# Side-chain substitutions in a minibinder against a Sphingobacterium 3'-5' exonuclease

The starting design is a 64-residue minibinder that lays its third helix along a largely hydrophobic patch on its target, a 3'-5' exonuclease from Sphingobacterium. All structures and binding effects described here come from computation, not measurement.

Target sequence: MKDIMIDIETMGTKPYSVILSIGAVKFDINTGDIGEQFYRVIDVKSSKKAGLVFDFDTVMWWANQPDDVRESILEGKNSLFLVLCDLMMFIGTDKATLWSNSPSFDLSLIRNACERVDIEPIWQYWQERDVRTISGLKPDVRKSMSRNGNAHHAIDDCIYQVKYLVSTLSKLKINS

Starting binder sequence: MTKKERRKKDKKILLEIYKSDGKNAKIVRKVLEEEGLDEKSDPDEVSEALEKNAYKLFLKLMKR

In silico complex, binder last:
């Protein structure tokens, strides 16, 4: 499986916003089969020390979430540096294809966090793919699909995105 | 975002903070009080203080 779905939870939408958690799922783009999974909640103190920023509006949004969702973002025991190292190892050195909804947010924020802790991302910009772009070609596919699991858990979001990405690509192949 | 849209957003946030009986709003008001701010303060000053204290607020609100 060379295709990887990536999703993050953050404390804002700025280029250097704190990343609370990173989810990544390897998958088969032809079948939708789920492979190896990566999930880490980042120690917030380490992100603050690295100079990443908190947005008040986003803090309040998290503060208003159910207790289980709110508590999940406090579970981070590994530093930003260690989590990003682990993510580079998970992606590997091969010709991975990195999917997110969208790279201009998820992958951009990961690159900027890497900069703050002196890690060079192992992927090149041309390896990035945009779920939002594909989904927009047949938006009814996503609308017809139910979400399983916790909507604010990065792994559950990855799995949901894989489901509708693969279904959308299948319908586009039928029409082409 | 325009200055007008930002000012409207800031006024809405201030209203919610001081009209709510919720535990979160009480925590936010206490942090503003420590900055010397209250319901009558300039919305721009309140917004600036909230962003300045966003990490402190995160710690207090997530652990309540």
């Amino acid at each position: 499986m060379k295709d990887i779905m990536i999703d993050i939870e953050t404390m804002g939408t700025k280029p250097y916003s704190v990343i609370l958690s990173i989810g990544a799922v390897k998958f088969d783009i032809n079948t939708g089969d789920i492979g190896e999974q990566f999930y880490r909640v980042i120690d917030v103190k380490s992100s603050k020390k690295a100079g990443l920023v908190f947005d008040f509006d986003t803090v309040m949004w998290w503060a208003n979430q159910p207790d289980d969702v709110r508590e999940s973002i406090l579970e981070g025991k590994n530093s930003l540096f260690l989590v990003l190292c682990d993510l580079m190892m998970f992606i590997g050195t091969d010709k991975a294809t990195l999917w997110s909804n969208s790279p201009s947010f998820d992958l951009s924020l990961i690159r900027n966090a890497c900069e703050r802790v002196d890690i060079e991302p192992i992927w090149q910009y041309w390896q990035e793919r945009d779920v939002r772009t594909i989904s927009g070609l047949k938006p009814d596919v996503r609308k017809s699909m139910s979400r399983n699991g916790n909507a604010h858990h990065a792994i559950d979001d990855c799995i949901y995105q894989v489901k509708y990405l693969v279904s959308t690509l299948s319908k586009l192949k039928i029409n082409s | 975002m325009t200055k007008k849209e930002r000012r409207k957003k800031d006024k809405k946030i201030l209203l919610e903070i001081y009209k709510s009986d919720g535990k979160n709003a009480k925590i936010v008001r206490k942090v503003l009080e420590e900055e010397g701010l209250d319901e009558k303060s300039d919305p721009d000053e309140v917004s600036e203080a909230l962003e300045k204290n966003a990490y402190k607020l995160f710690l207090k609100l997530m652990k309540r």

Along that helix, binder L50, A54 and L57 meet two aromatic loop residues of the target, F54 and F56. Binder F58 sits among target M11, V44, F54, V59, I73 and L74, while binder L61 and M62 lie against the helical surface around target A63. From helix 2, binder N24 hydrogen-bonds to target A63 and N64, and from helix 1, binder K9 forms a salt bridge with target D57.

Each mutant makes one substitution in the running best, initially the starting design, and is compared with it.

## L50Q

Binder L50, in helix 3, rests against target F56. With glutamine there, the mutant scores about level with the running best and is not kept. Q50 still touches the ring, although the salt bridge from binder K9 to target D57 is lost. Glutamine's methylenes probably supply enough nonpolar surface for this contact.

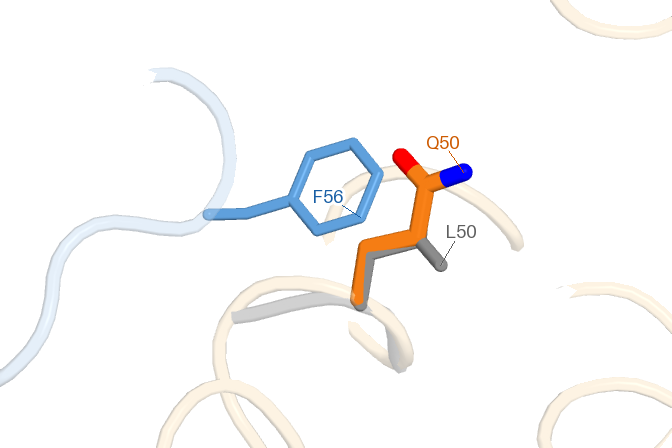
Binder L50Q beside target F56, with the old side chain gray, the new one orange and target residues blue. The close-ups each come from a single predicted structure, whose polar contacts are dashed; the text goes by what most predictions agree on, which may be fewer bonds.

## I13V

In helix 1, binder I13 only grazes target F56 and D57. Trimming it to valine makes no appreciable difference in silico, so isoleucine stays. V13 lies against F56, which suggests that either branched side chain can serve here.

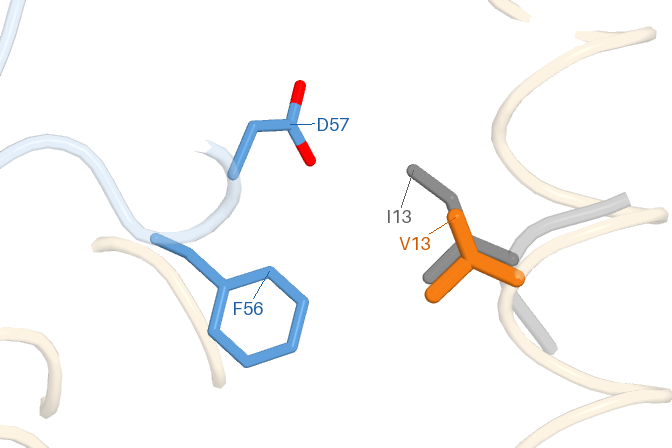
Binder I13V with target F56 and D57.

## Y55L

Leucine replaces binder Y55, a helix 3 residue that contacts target V44, K48 and F54. The mutant underperforms in silico. L55 keeps V44 and K48 and reaches target K45, but leaves F54, and binder E51 loses its hold on target F56. A broad aromatic ring may be better suited to spanning the target's helix and the adjoining loop.

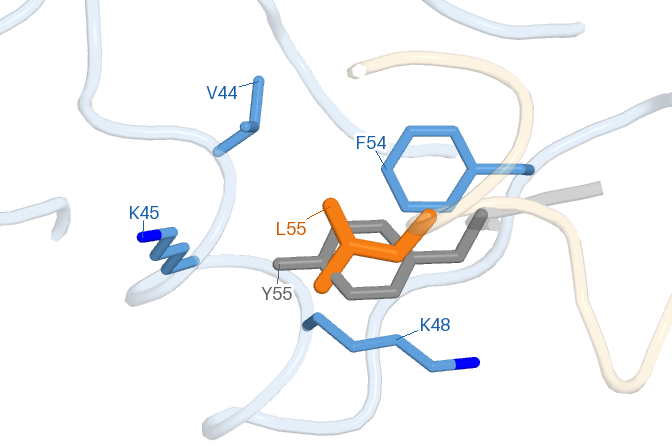
Binder Y55L with target V44, K45, K48 and F54.

## L61F

Binder L61, late in helix 3, touches target M60 and A63. Changing it to phenylalanine is expected to hurt. F61 adds target V59, but binder N24 loses both hydrogen bonds and binder V28 parts from M60. The larger ring seems to gain its contact at the expense of helix 2.

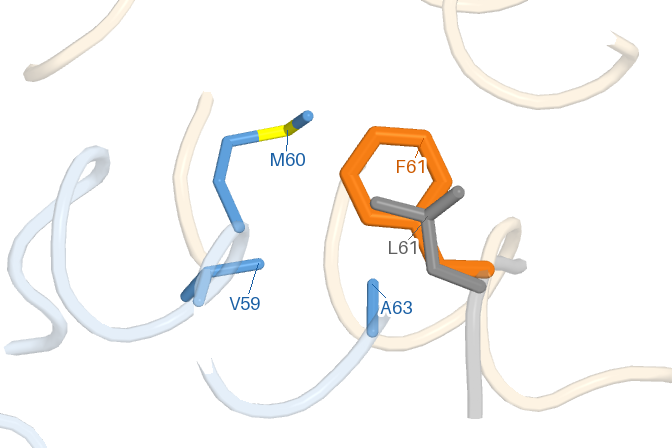
Binder L61F with target V59, M60 and A63.

## R64V

The binder's terminal R64 hydrogen-bonds to the backbone of target A63 and lies near the like charge of target R70. A valine in its place leaves predicted affinity essentially unchanged and is not adopted. V64 makes no persistent target contact. Losing the hydrogen bond may be offset by relief of the repulsion.

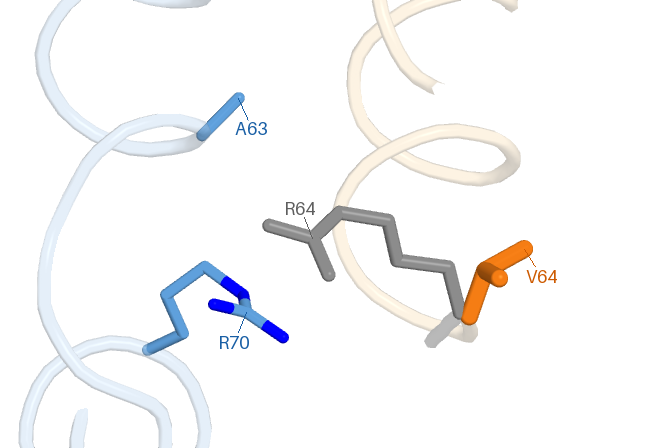
Binder R64V with target A63 and R70.

## R64Q

The same arginine, bonded to target A63 and close to target R70, now becomes glutamine. The result is roughly a tie by the score, and R64 remains. Q64 also finds no stable partner. With polar and nonpolar replacements faring alike, this terminal side chain probably contributes little on balance.

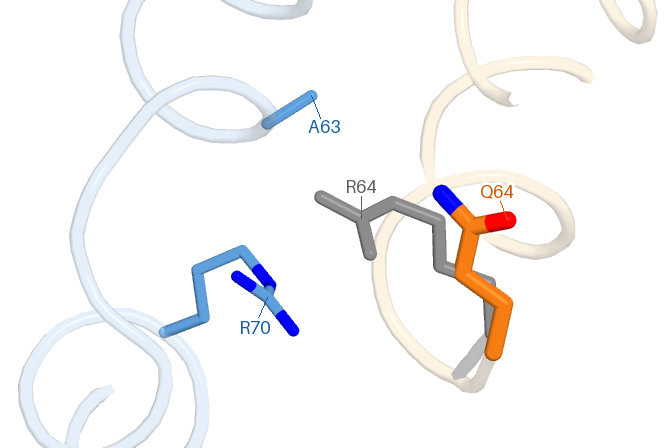
Binder R64Q with target A63 and R70.

## M62F

At the end of helix 3, binder M62 lies among target W62, A63, R70 and L74. The phenylalanine mutant outperforms the starting design in silico and becomes the running best. F62 keeps those neighbours and adds target I73. The backbone of binder L61 also gains a hydrogen bond to R70, while binder R64 loses its bond to A63. A rigid, broad ring likely fills this mostly hydrophobic site more completely than flexible methionine.

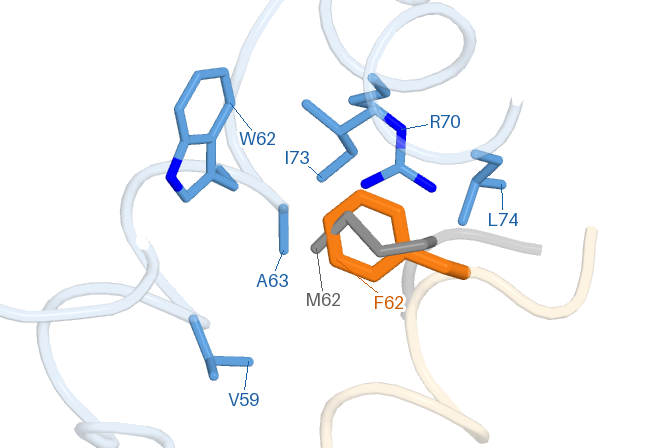
Binder M62F with target V59, W62, A63, R70, I73 and L74.

## E51D

Binder E51, in helix 3, leans on target F56 and hydrogen-bonds to its backbone, close to the like charge of target D55. Shortening it to aspartate is expected to reduce affinity. D51 keeps the hydrogen bond and the acidic neighbour but loses the packing against F56, and binder L61 comes away from target M60. The shorter side chain apparently pays the same electrostatic cost while burying less surface.

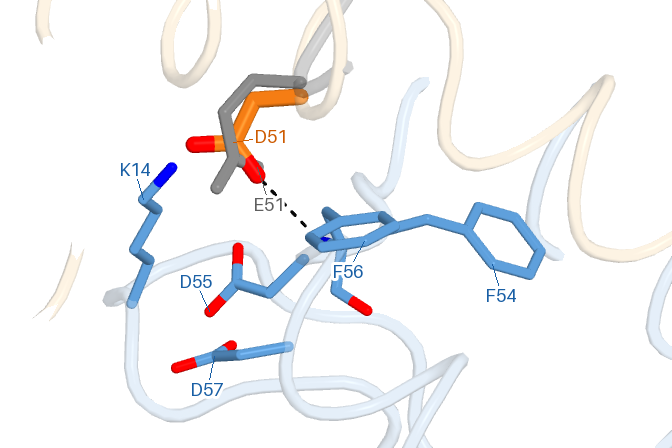
Binder E51D with target K14, F54, D55, F56 and D57.

## N24Q

Glutamine adds a methylene to binder N24, which hydrogen-bonds to target N64 and the backbone of target A63. This mutant scores below the running best. Q24 holds A63 but misses N64, and target F56 loses binder V28 while gaining binder A54. The amide chemistry is unchanged, so the likely problem is the extra length.

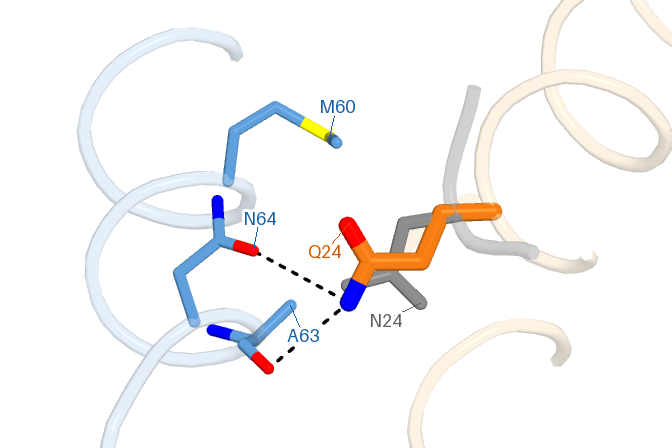
Binder N24Q with target M60, A63 and N64.

## A54I

Binder A54, in helix 3, touches only target F54. Isoleucine here is expected to enhance affinity, and it joins F62 in the running best. I54 reaches target F54, F56 and V59, plausibly filling space that a methyl group leaves empty.

The surroundings adjust too. Binder K9 and D10 settle against target D57 and F56, respectively, and binder R6 approaches the like charge of target K14. Binder E51 gives up its contacts with F56 and its proximity to target D55, so some of the predicted gain may be indirect.

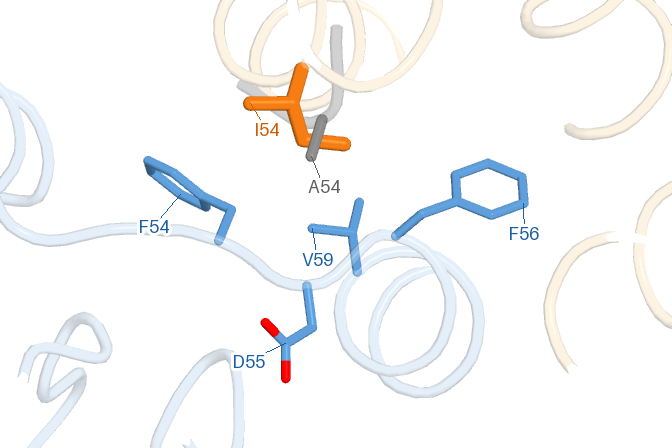
Binder A54I with target F54, D55, F56 and V59.

## N24Y

Binder N24, nestled against target A63 and bonded to both its backbone and target N64, is changed to tyrosine. The mutant is far inferior by the score. Y24 keeps the A63 interactions, touches target M60 and hydrogen-bonds to target R70, but the N64 bond is gone. Binder V28 also loses target F56 and M60, and binder L61 loses A63. Despite its new contacts, the ring probably wedges neighbouring surfaces apart.

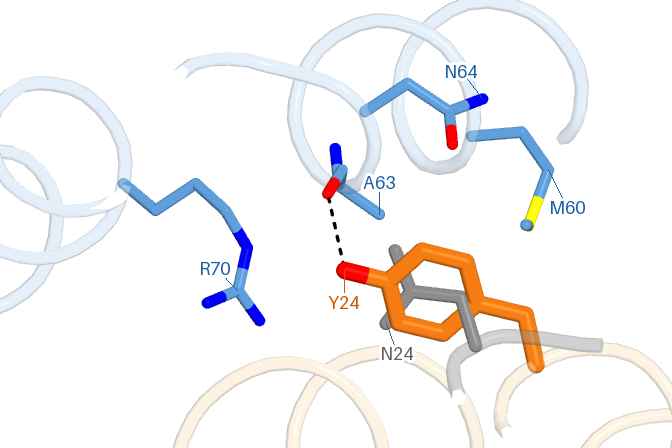
Binder N24Y with target M60, A63, N64 and R70.

## L57M

Methionine takes the place of binder L57, which sits against target F56 from the middle of helix 3. The substitution is expected to hurt. M57 still meets F56, and the only other change is that binder D10 no longer lies near the like charge of target D57. The contacts do not explain the result, though ordering a more flexible side chain could carry a cost.

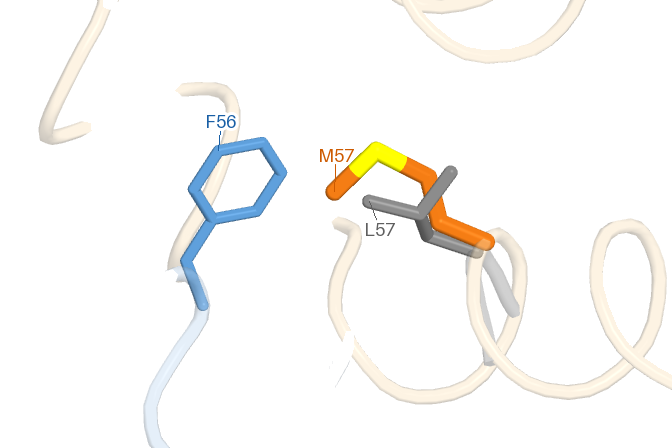
Binder L57M with target F56.

## F58L

In the running best, binder F58 projects from helix 3 into a cluster of target M11, V44, F54, I73 and L74. With leucine there, the design scores far below its parent. L58 retains only F54 and L74, and binder I13 loses target M60. New contacts from binder Y55 to target K45 and from the binder F62 backbone to target R70 evidently do not compensate. Leucine appears too small to span this pocket.

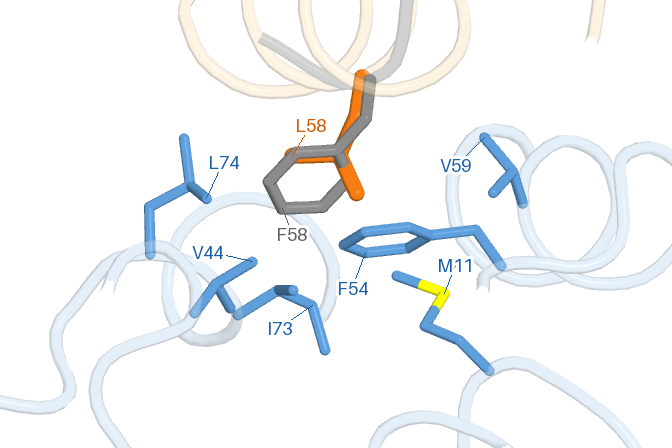
Binder F58L with target M11, V44, F54, V59, I73 and L74.

## I54V

Valine removes one carbon from binder I54, which contacts target F54, F56 and V59. In silico, the mutant underperforms. V54 has the same partners, but helix 1 changes: binder D10 leaves F56, binder I13 leaves target M60, and binder R6 is no longer near target K14. Since isoleucine also scores above alanine, its extra volume probably gives a snugger fit.

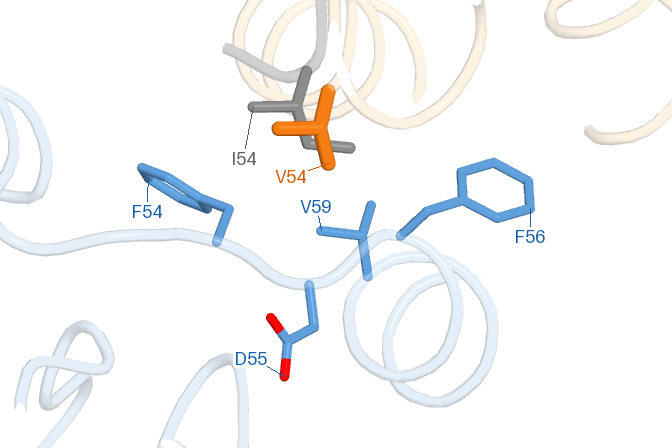
Binder I54V with target F54, D55, F56 and V59.

## N24V

Binder N24, with its hydrogen bonds to target A63 and N64, is next replaced by valine. A large loss of affinity is predicted. V24 touches target M60 and A63, but its side chain cannot hydrogen-bond, and binder K9 and D10 lose their packing against target D57 and F56. All three replacements at this position lose the N64 bond, which suggests that both asparagine's polarity and its length matter.

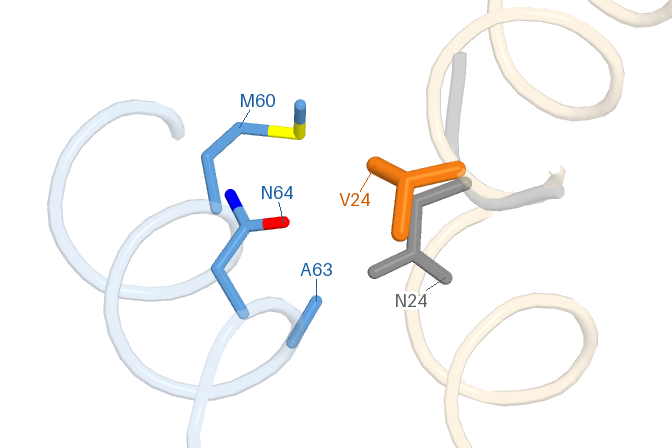
Binder N24V with target M60, A63 and N64.

## F62L

Binder F62 now contacts target M11, W62, A63, R70, I73 and L74. Its leucine mutant is inferior by the score. L62 makes a backbone hydrogen bond to R70 but reaches neither M11 nor I73. Binder F58 also loses I73, and binder I13 loses target M60. As with methionine, an aliphatic side chain seems to cover this site less well than the ring.

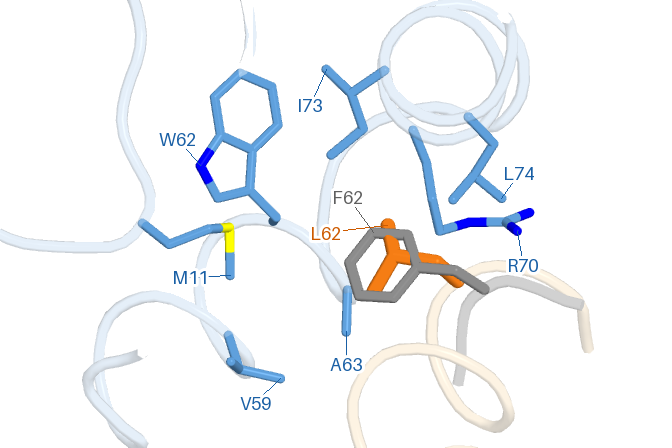
Binder F62L with target M11, V59, W62, A63, R70, I73 and L74.

## Y55K

Lysine is substituted for binder Y55, which at this stage lies against target K48 and F54. The mutant underperforms badly in silico. The complex cannot be modelled with confidence, so there are no new contacts to interpret. Loss of the ring may matter, as it seems to with leucine, and a positive charge near target K45 and K48 could add repulsion.

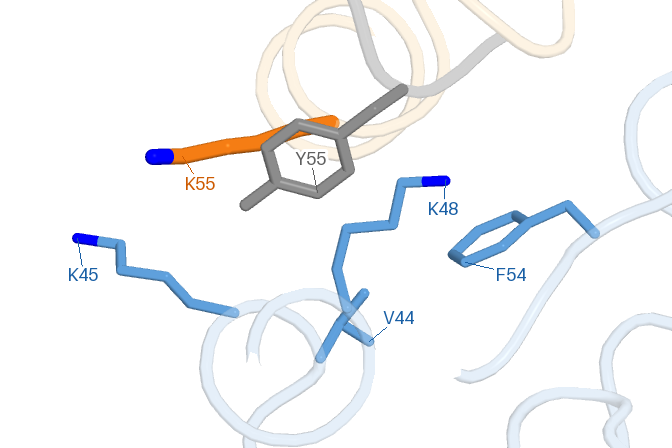
Binder Y55K with target V44, K45, K48 and F54.

## K63I

Binder K63, in the tail after helix 3, rests on target L74. Isoleucine at this position is expected to reduce affinity. I63 only brushes L74, perhaps because a short, branched side chain lacks lysine's reach, even though it is more hydrophobic.

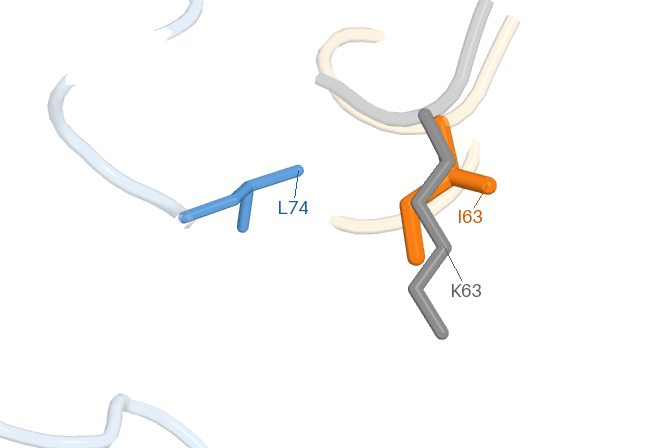
Binder K63I with target L74.

## K9N

In helix 1, binder K9 lies along target D57 and forms a salt bridge with it. The asparagine mutant scores about the same as the running best and is not carried forward. N9 hydrogen-bonds to D57, so a neutral polar contact can apparently stand in for the charge pair.

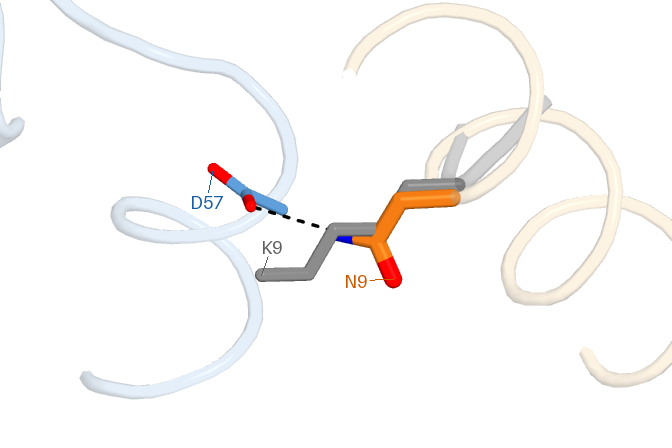
Binder K9N with target D57.

## The design with A54I and M62F

The best design overall carries A54I and M62F. It scores far above the starting design, and its interface is predicted with confidence.

Final binder sequence: MTKKERRKKDKKILLEIYKSDGKNAKIVRKVLEEEGLDEKSDPDEVSEALEKNIYKLFLKLFKR

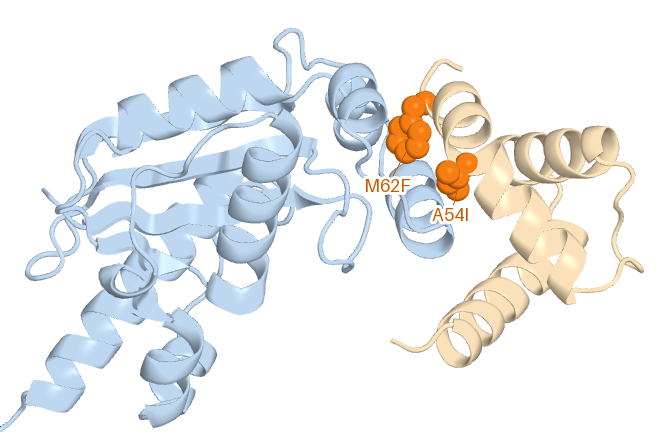
The whole final complex, with the target pale blue, the binder pale orange and the side chains changed by A54I and M62F as orange spheres.

## What this target wants from a binder

The predictions favor a helix with large, well-fitted hydrophobic side chains at binder positions 54, 58 and 62. Isoleucine at 54 suits the space between target F54, F56 and V59. Phenylalanines at 58 and 62 cover the surface around target M11, I73 and L74, and tyrosine at 55 bridges target K48 and F54. Beside this core, the models prefer leucine at binder 57 and 61, and asparagine at 24 for its hydrogen bonds to target N64 and the backbone of A63. Glutamate at binder 51 and lysine at 63 each score above the shorter alternative tried, although 51 is tested only before A54I removes its contacts.

Binder positions 9, 13, 50 and 64 tolerate the substitutions tried, with no predicted gain. The computed results argue against trading the interface aromatics for leucine, shrinking position 54, putting lysine at 55 or replacing N24. They also discourage extra bulk at 24 and 61, where rings make new contacts but cost their neighbours existing ones.